User: How does this 89-residue minibinder sit on its target, a TIGR04076 family protein from Bacillota?

Target: MDIKPQTVIKMTVIRKNGYCPIFQEGDQITIRKHCLDTDVNELNKYCYATLADIYPKCNDLRKQPIRTKDYFACRDNGIIEIELERLEDELYDFERKS

Starting binder: GMSKKEKKEEKRRQKENKKRMRKLIRTLKRNVRRLKKEGSSKEIKRKIHILHILIVLTQKALKDDGMDAQDQDQVLDKHINNLKQLMAQ

The two are predicted to dock like this:
């Protein structure tokens, strides 16, 4: 049995104060584990500048209690405001590869 | 709690995963250059650029975070598969 708890962080765009071709208010992305487990079909949902800023915050947040929140404004003059929340861990059934 | 044998095996697996990460980054950079020369779609180029950043962030996490070898294996396998899927498109 290779079940292992995985951290889950919800990213929500809570405010849009200007033009952004990527995000809209209310957009949500679920970030599992080290914010690095993503599907190829979802790659277009990421703003790479914001991803680089969010990553260290996710690293800190997964060390905090469940339901801890953190807030972040994007590098583009804070046009996009983001809430990160650590959710309850998910159990991940790690498929074996031979 | 890890035994001396378990710690040595964990260290060996992490060292191997760092080698896998370096190889993945080299492969990705070569594919990026190829896609630029071939005039591939804007959507594919954007996806592979984002994947490149996620891979670099994973490399940083291997160094700075307490990610164990099992977690490293999982994330590396995901990135390798994502690159394969993109290059097959």
């Amino acid at each position: 049995m290779d079940i292992k708890p995985q951290t889950v962080i919800k990213m929500t765009v809570i405010r849009k104060n200007g033009y952004c071709p990527i995000f809209q208010e209310g957009d949500q992305i679920t970030i599992r584990k080290h914010c690095l487990d993503t599907d190829v079909n979802e790659l277009n949902k990421y703003c790479y500048a914001t991803l680089a800023d969010i990553y260290p915050k996710c690293n800190d947040l997964r060390k905090q209690p469940i339901r801890t929140k953190d807030y972040f404004a994007c590098r583009d003059n804070g046009i996009i405001e983001i809430e990160l929340e650590r959710l309850e861990d998910e159990l991940y059934d790690f498929e074996r590869k031979s | 709690g890890m035994s001396k044998k378990e710690k040595k095996e964990e260290k060996r697996r992490q060292k191997e995963n760092k080698k896998r990460m370096r190889k993945l980054i080299r492969t990705l950079k070569r594919n990026v250059r190829r896609l630029k020369k071939e005039g591939s779609s804007k959507e594919i180029k954007r996806k592979i650029h984002i994947l490149h950043i996620l891979i670099v962030l994973t490399q940083k996490a291997l160094k700075d975070d307490g990610m164990d070898a099992q977690d490293q294996d999982q994330v590396l396998d995901k990135h390798i598969n994502n690159l394969k899927q993109l290059m097959a498109q």

Reply: Structures and binding changes alike are computed here, not measured. The binder's helix 2 lays H49, I50 and I53 against target Y48, with I50 also reaching L43 and Y46. In the following loop, binder M67 meets target H34. On helix 3, D71 pairs with target K4 and K33, while binder N82, Q85 and L86 gather around target V40.

User: What does Q70M do on helix 3?

Reply: Predicted affinity rises sharply, and this mutant becomes the baseline. Glutamine only grazes target K4 and F94, whereas methionine rests against both and Y92, plausibly suiting their nonpolar surfaces. The binder also shifts, with H49 replacing R46 in bonding to the target's Y46 backbone, so the gain may not be purely local.

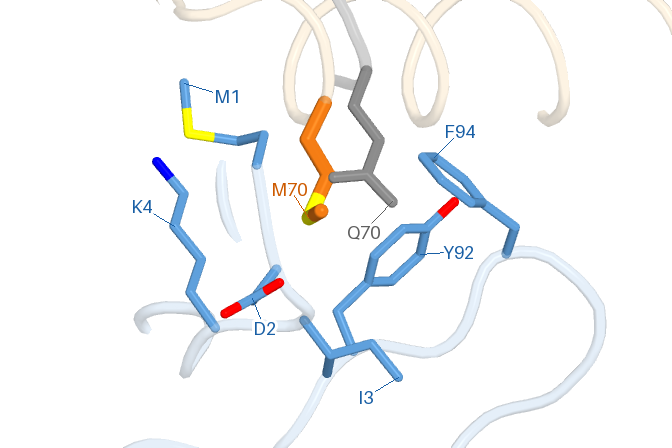
Q70M near target K4, Y92 and F94, with the old side chain gray, the new one orange and target residues blue. Dashes in these pictures mark polar contacts in a single prediction; some don't hold up in repeat predictions, and the text doesn't count them.

User: And I53Y, on helix 2?

Reply: It ranks far worse. Isoleucine nestles among target L43, Y46 and Y48, and tyrosine may be too bulky there. The mutant has no reliable placement to confirm that.

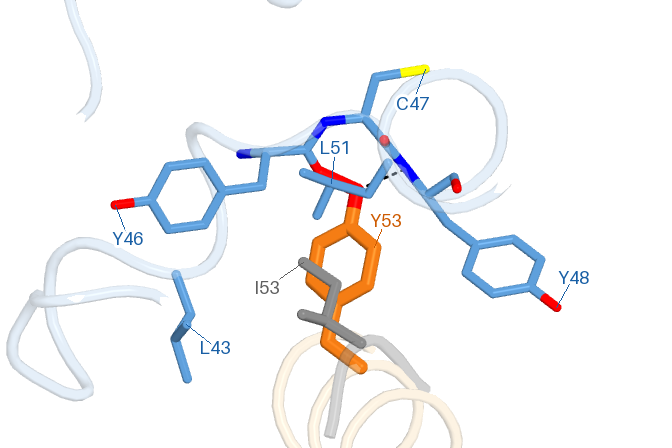
I53Y beside target L43, Y46, Y48 and L51.

User: What about D64N in the loop?

Reply: The ranking holds level, so the baseline stays. Asparagine keeps aspartate's hydrogen bonds to target Y55 and N59, suggesting that the charge is dispensable.

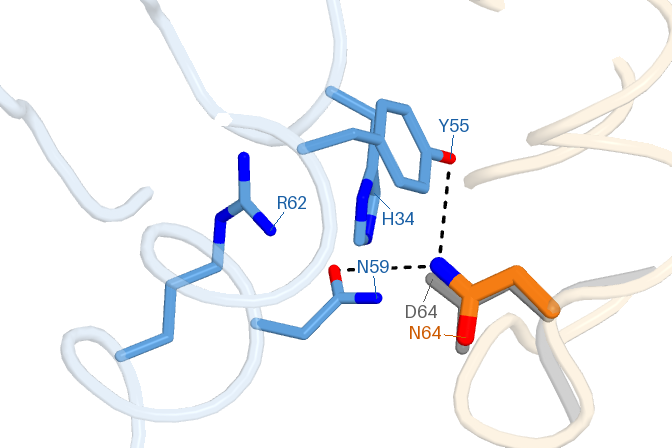
D64N beside target Y55 and N59.

User: How does L57K/N82F fare, across helices 2 and 3?

Reply: Predicted affinity falls steeply. In the baseline, L57 touches target L36 and N82 touches target V40, but the mutant cannot be placed with confidence. Burying lysine's charge could be costly, though this pair doesn't separate the two mutations.

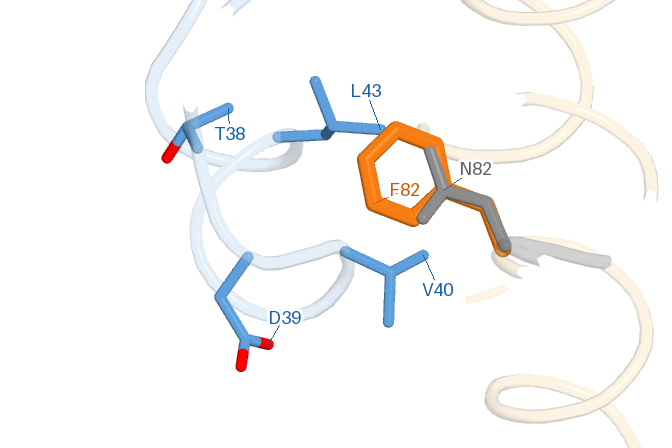
N82F laid onto the earlier pose, near target T38, V40 and L43.

User: What happens with H49T on helix 2?

Reply: It ranks much worse. Histidine lies against target N44 and Y48 and hydrogen-bonds to the Y46 backbone. Threonine, probably too short to reach, makes no lasting contact, and the binder shifts.

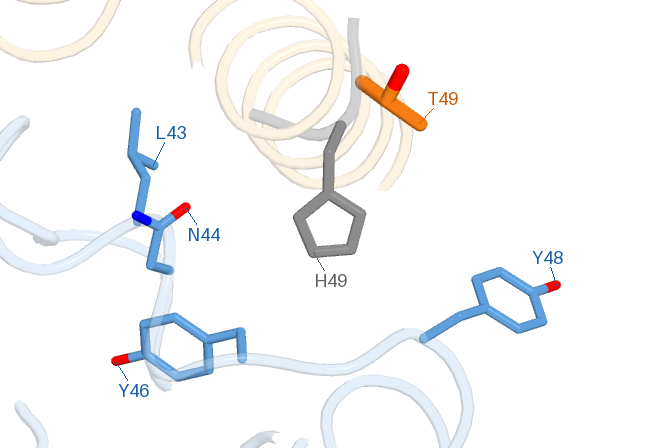
H49T near target N44, Y46 and Y48.

User: And D64M/D77E, in the loop and helix 3?

Reply: Predicted affinity falls. Methionine still touches target Y55 and N59 but loses the hydrogen bonds, while position 77 goes from no stable contact to brushing target K97. The lost bonds are a plausible cause, but neither mutation is tested alone.

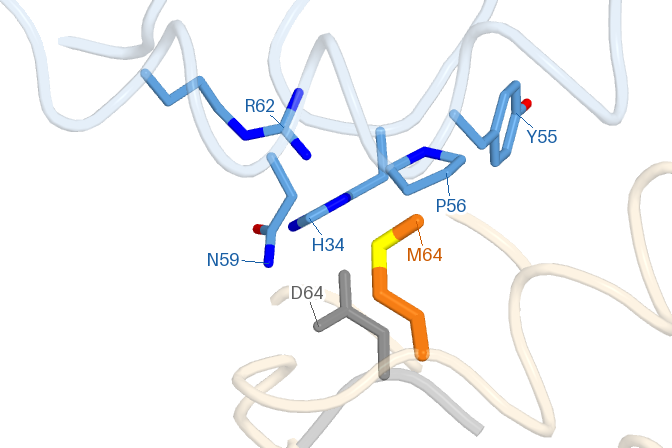
D64M beside target Y55 and N59.

User: What does D71Q do on helix 3?

Reply: This mutant ranks far worse. Aspartate sits against target K33 and H34, forming a salt bridge with the lysine. Neutral glutamine cannot supply that charge, which may explain the drop, although its pose is uncertain.

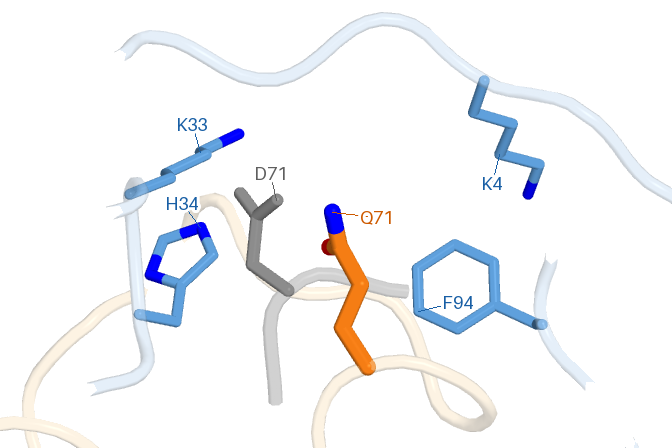
D71Q near target K4, K33 and H34.

User: How about E10D, on helix 1?

Reply: Predicted affinity rises, making E10D/Q70M the baseline. Neither side chain steadily touches the target. Elsewhere, binder I50 gains target V40 and binder L54 loses target L43, but the contacts don't explain the improvement.

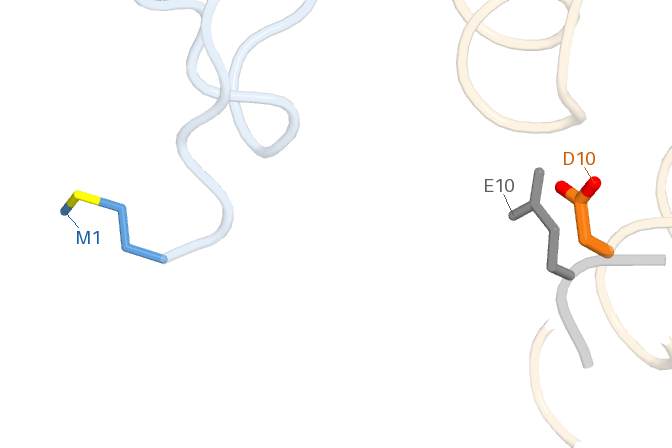
E10D with target M1.

User: What comes of M70Q/N82F, both on helix 3?

Reply: It ranks better and is carried forward, leaving E10D/N82F as the baseline. The restored glutamine keeps methionine's contacts with target K4 and F94 and now hydrogen-bonds to D2 and K4. Phenylalanine spreads beyond target V40 to T38 and L43, a largely nonpolar patch suited to a ring. Neither mutation earns sole credit, but seeing F82 accommodated here points suspicion at L57K in the earlier pair.

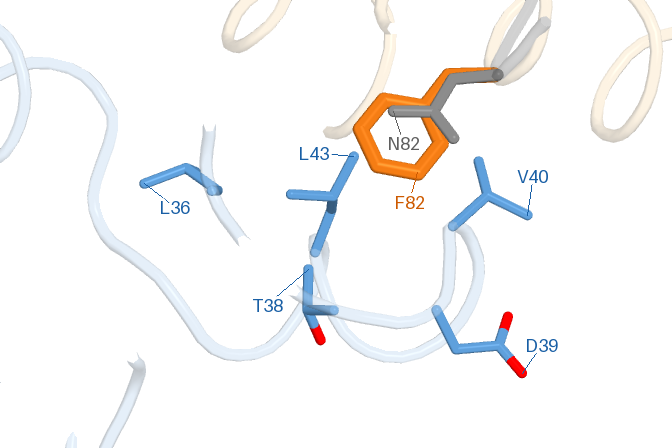
N82F beside target T38, V40 and L43.

User: And A61L/D64V, in helix 2 and the loop?

Reply: There is a large fall in predicted affinity. Leucine presses on target H34 and Y55, where alanine only skimmed Y55. Valine, however, gives up the hydrogen bonds to target Y55 and N59. That again suggests position 64 needs a polar group, though crowding by leucine could contribute.

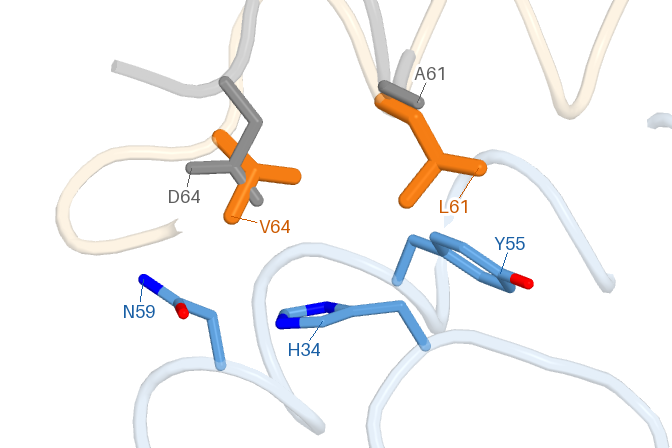
A61L/D64V near target H34, Y55 and N59.

User: What about Q85K on helix 3?

Reply: Predicted affinity is essentially unchanged, and Q85 stays. Glutamine rests on target V40 while lysine hardly reaches it, so this contact seems to matter little.

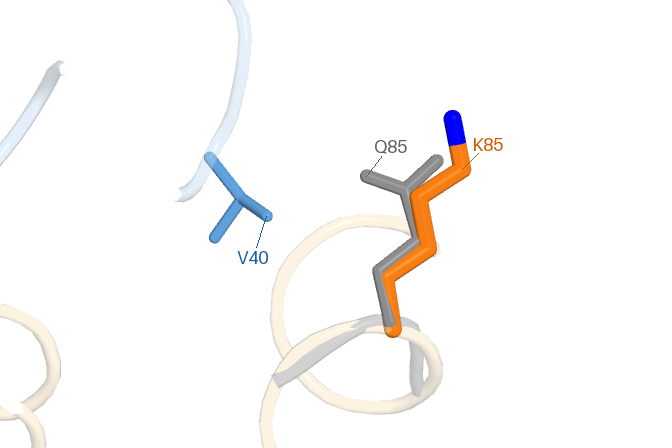
Q85K beside target V40.

User: And Q74V, on the same helix?

Reply: It ranks worse. The side chain trades target C35 for F94, and binder F82 loses target T38. Short, branched valine may seat the helix less well, and it is generally a poorer helix former.

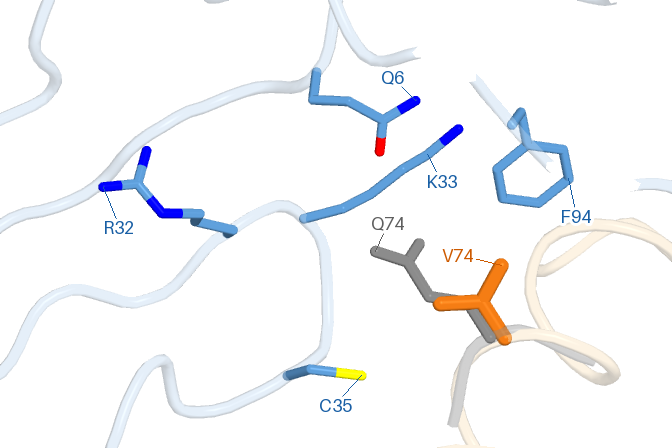
Q74V near target C35 and F94.

User: How does H52L do on helix 2?

Reply: It ranks about level and isn't kept. Both side chains lean on target Y48, so histidine's polar groups appear unnecessary here.

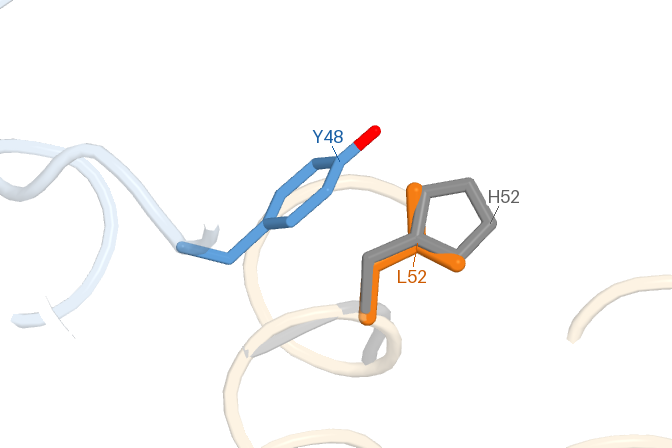
H52L beside target Y48.

User: What about I53Q next door?

Reply: Predicted affinity falls heavily. Isoleucine contacts target L43, Y46, Y48 and L51. Glutamine hydrogen-bonds to Y48 but loses the rest, and the binder moves, breaking H49's bond to the target backbone. Together with I53Y, this suggests the site needs both nonpolar character and a modest size.

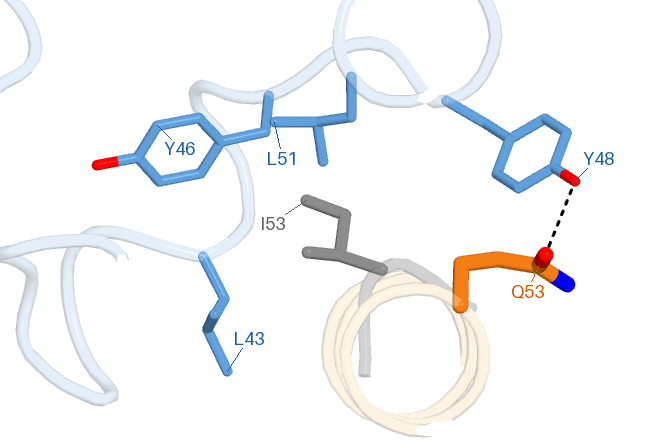
I53Q among target L43, Y46, Y48 and L51.

User: And Q59E, further along helix 2?

Reply: The ranking hardly moves, so the baseline stands. Neither residue holds a target contact, which probably leaves the added charge with little to act on.

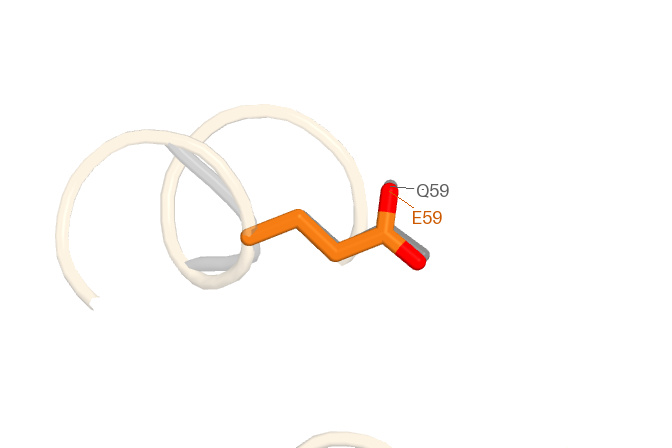
Q59E, with no target residue near enough to draw.

User: What does the neighbouring K60R do?

Reply: Predicted affinity stays about the same, and K60 remains. Both long side chains lie across target A52 and Y55. Arginine adds a hydrogen bond to the A52 backbone, with no evident benefit.

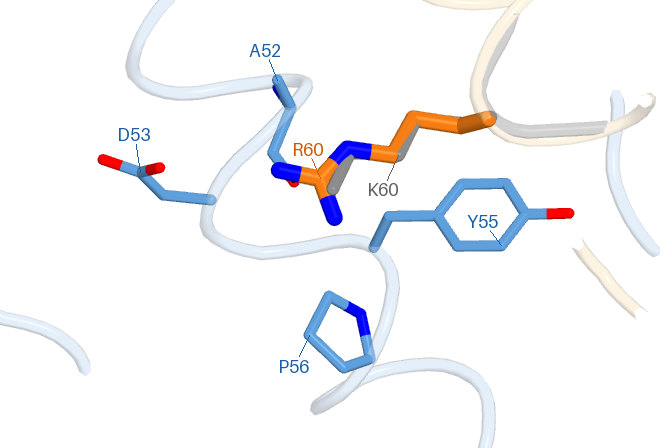
K60R beside target A52 and Y55.

User: How does D71Y fare on helix 3?

Reply: It ranks worse. Tyrosine lies against target K33 and F94 and bonds to the P5 backbone, but gives up the K33 salt bridge and the H34 contact. Binder I53 also loses target L51. As with D71Q, the missing negative charge is a likely cause.

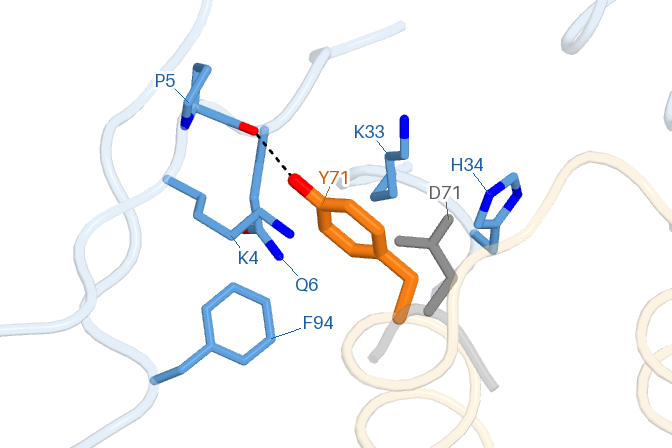
D71Y near target P5, K33 and F94.

User: Which design ranks best overall?

Reply: E10D/N82F, which ranks far better than the start and has a confidently predicted interface.

Final binder: GMSKKEKKEDKRRQKENKKRMRKLIRTLKRNVRRLKKEGSSKEIKRKIHILHILIVLTQKALKDDGMDAQDQDQVLDKHINFLKQLMAQ

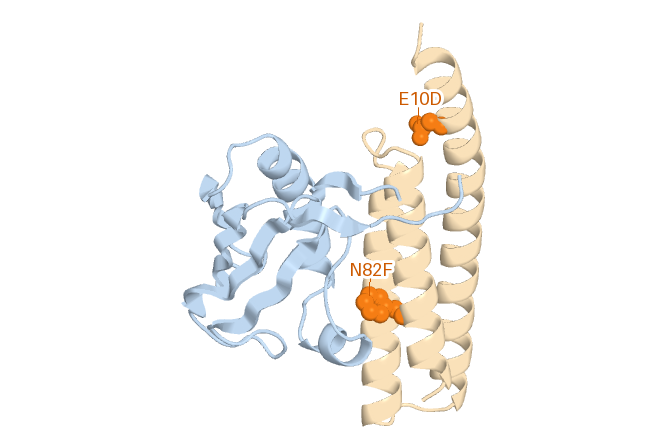
The final complex, with the target pale blue, the binder pale orange and the E10D and N82F side chains as orange spheres.

User: So what does this target want from a binder?

Reply: On helix 2, the predictions favor a compact hydrophobic residue at 53, against target L43, Y46, Y48 and L51, and histidine at 49, reaching the target's Y46 backbone. On helix 3, they favor a negative charge at 71 for target K33, and glutamine over valine at 74.

Paired mutations give more tentative support to leucine at 57, phenylalanine at 82 over target V40, and aspartate or asparagine at 64 for hydrogen bonds to target Y55 and N59. Methionine and glutamine at 70 each appear in improved designs, while binder positions 52, 59, 60 and 85 tolerate the mutations tried.

The predictions argue against a bulky or polar residue at 53, shortening 49 or neutralizing 71, and probably against a charge at 57 or a nonpolar residue at 64. In these mutants, new contacts do not make up for losing those anchors.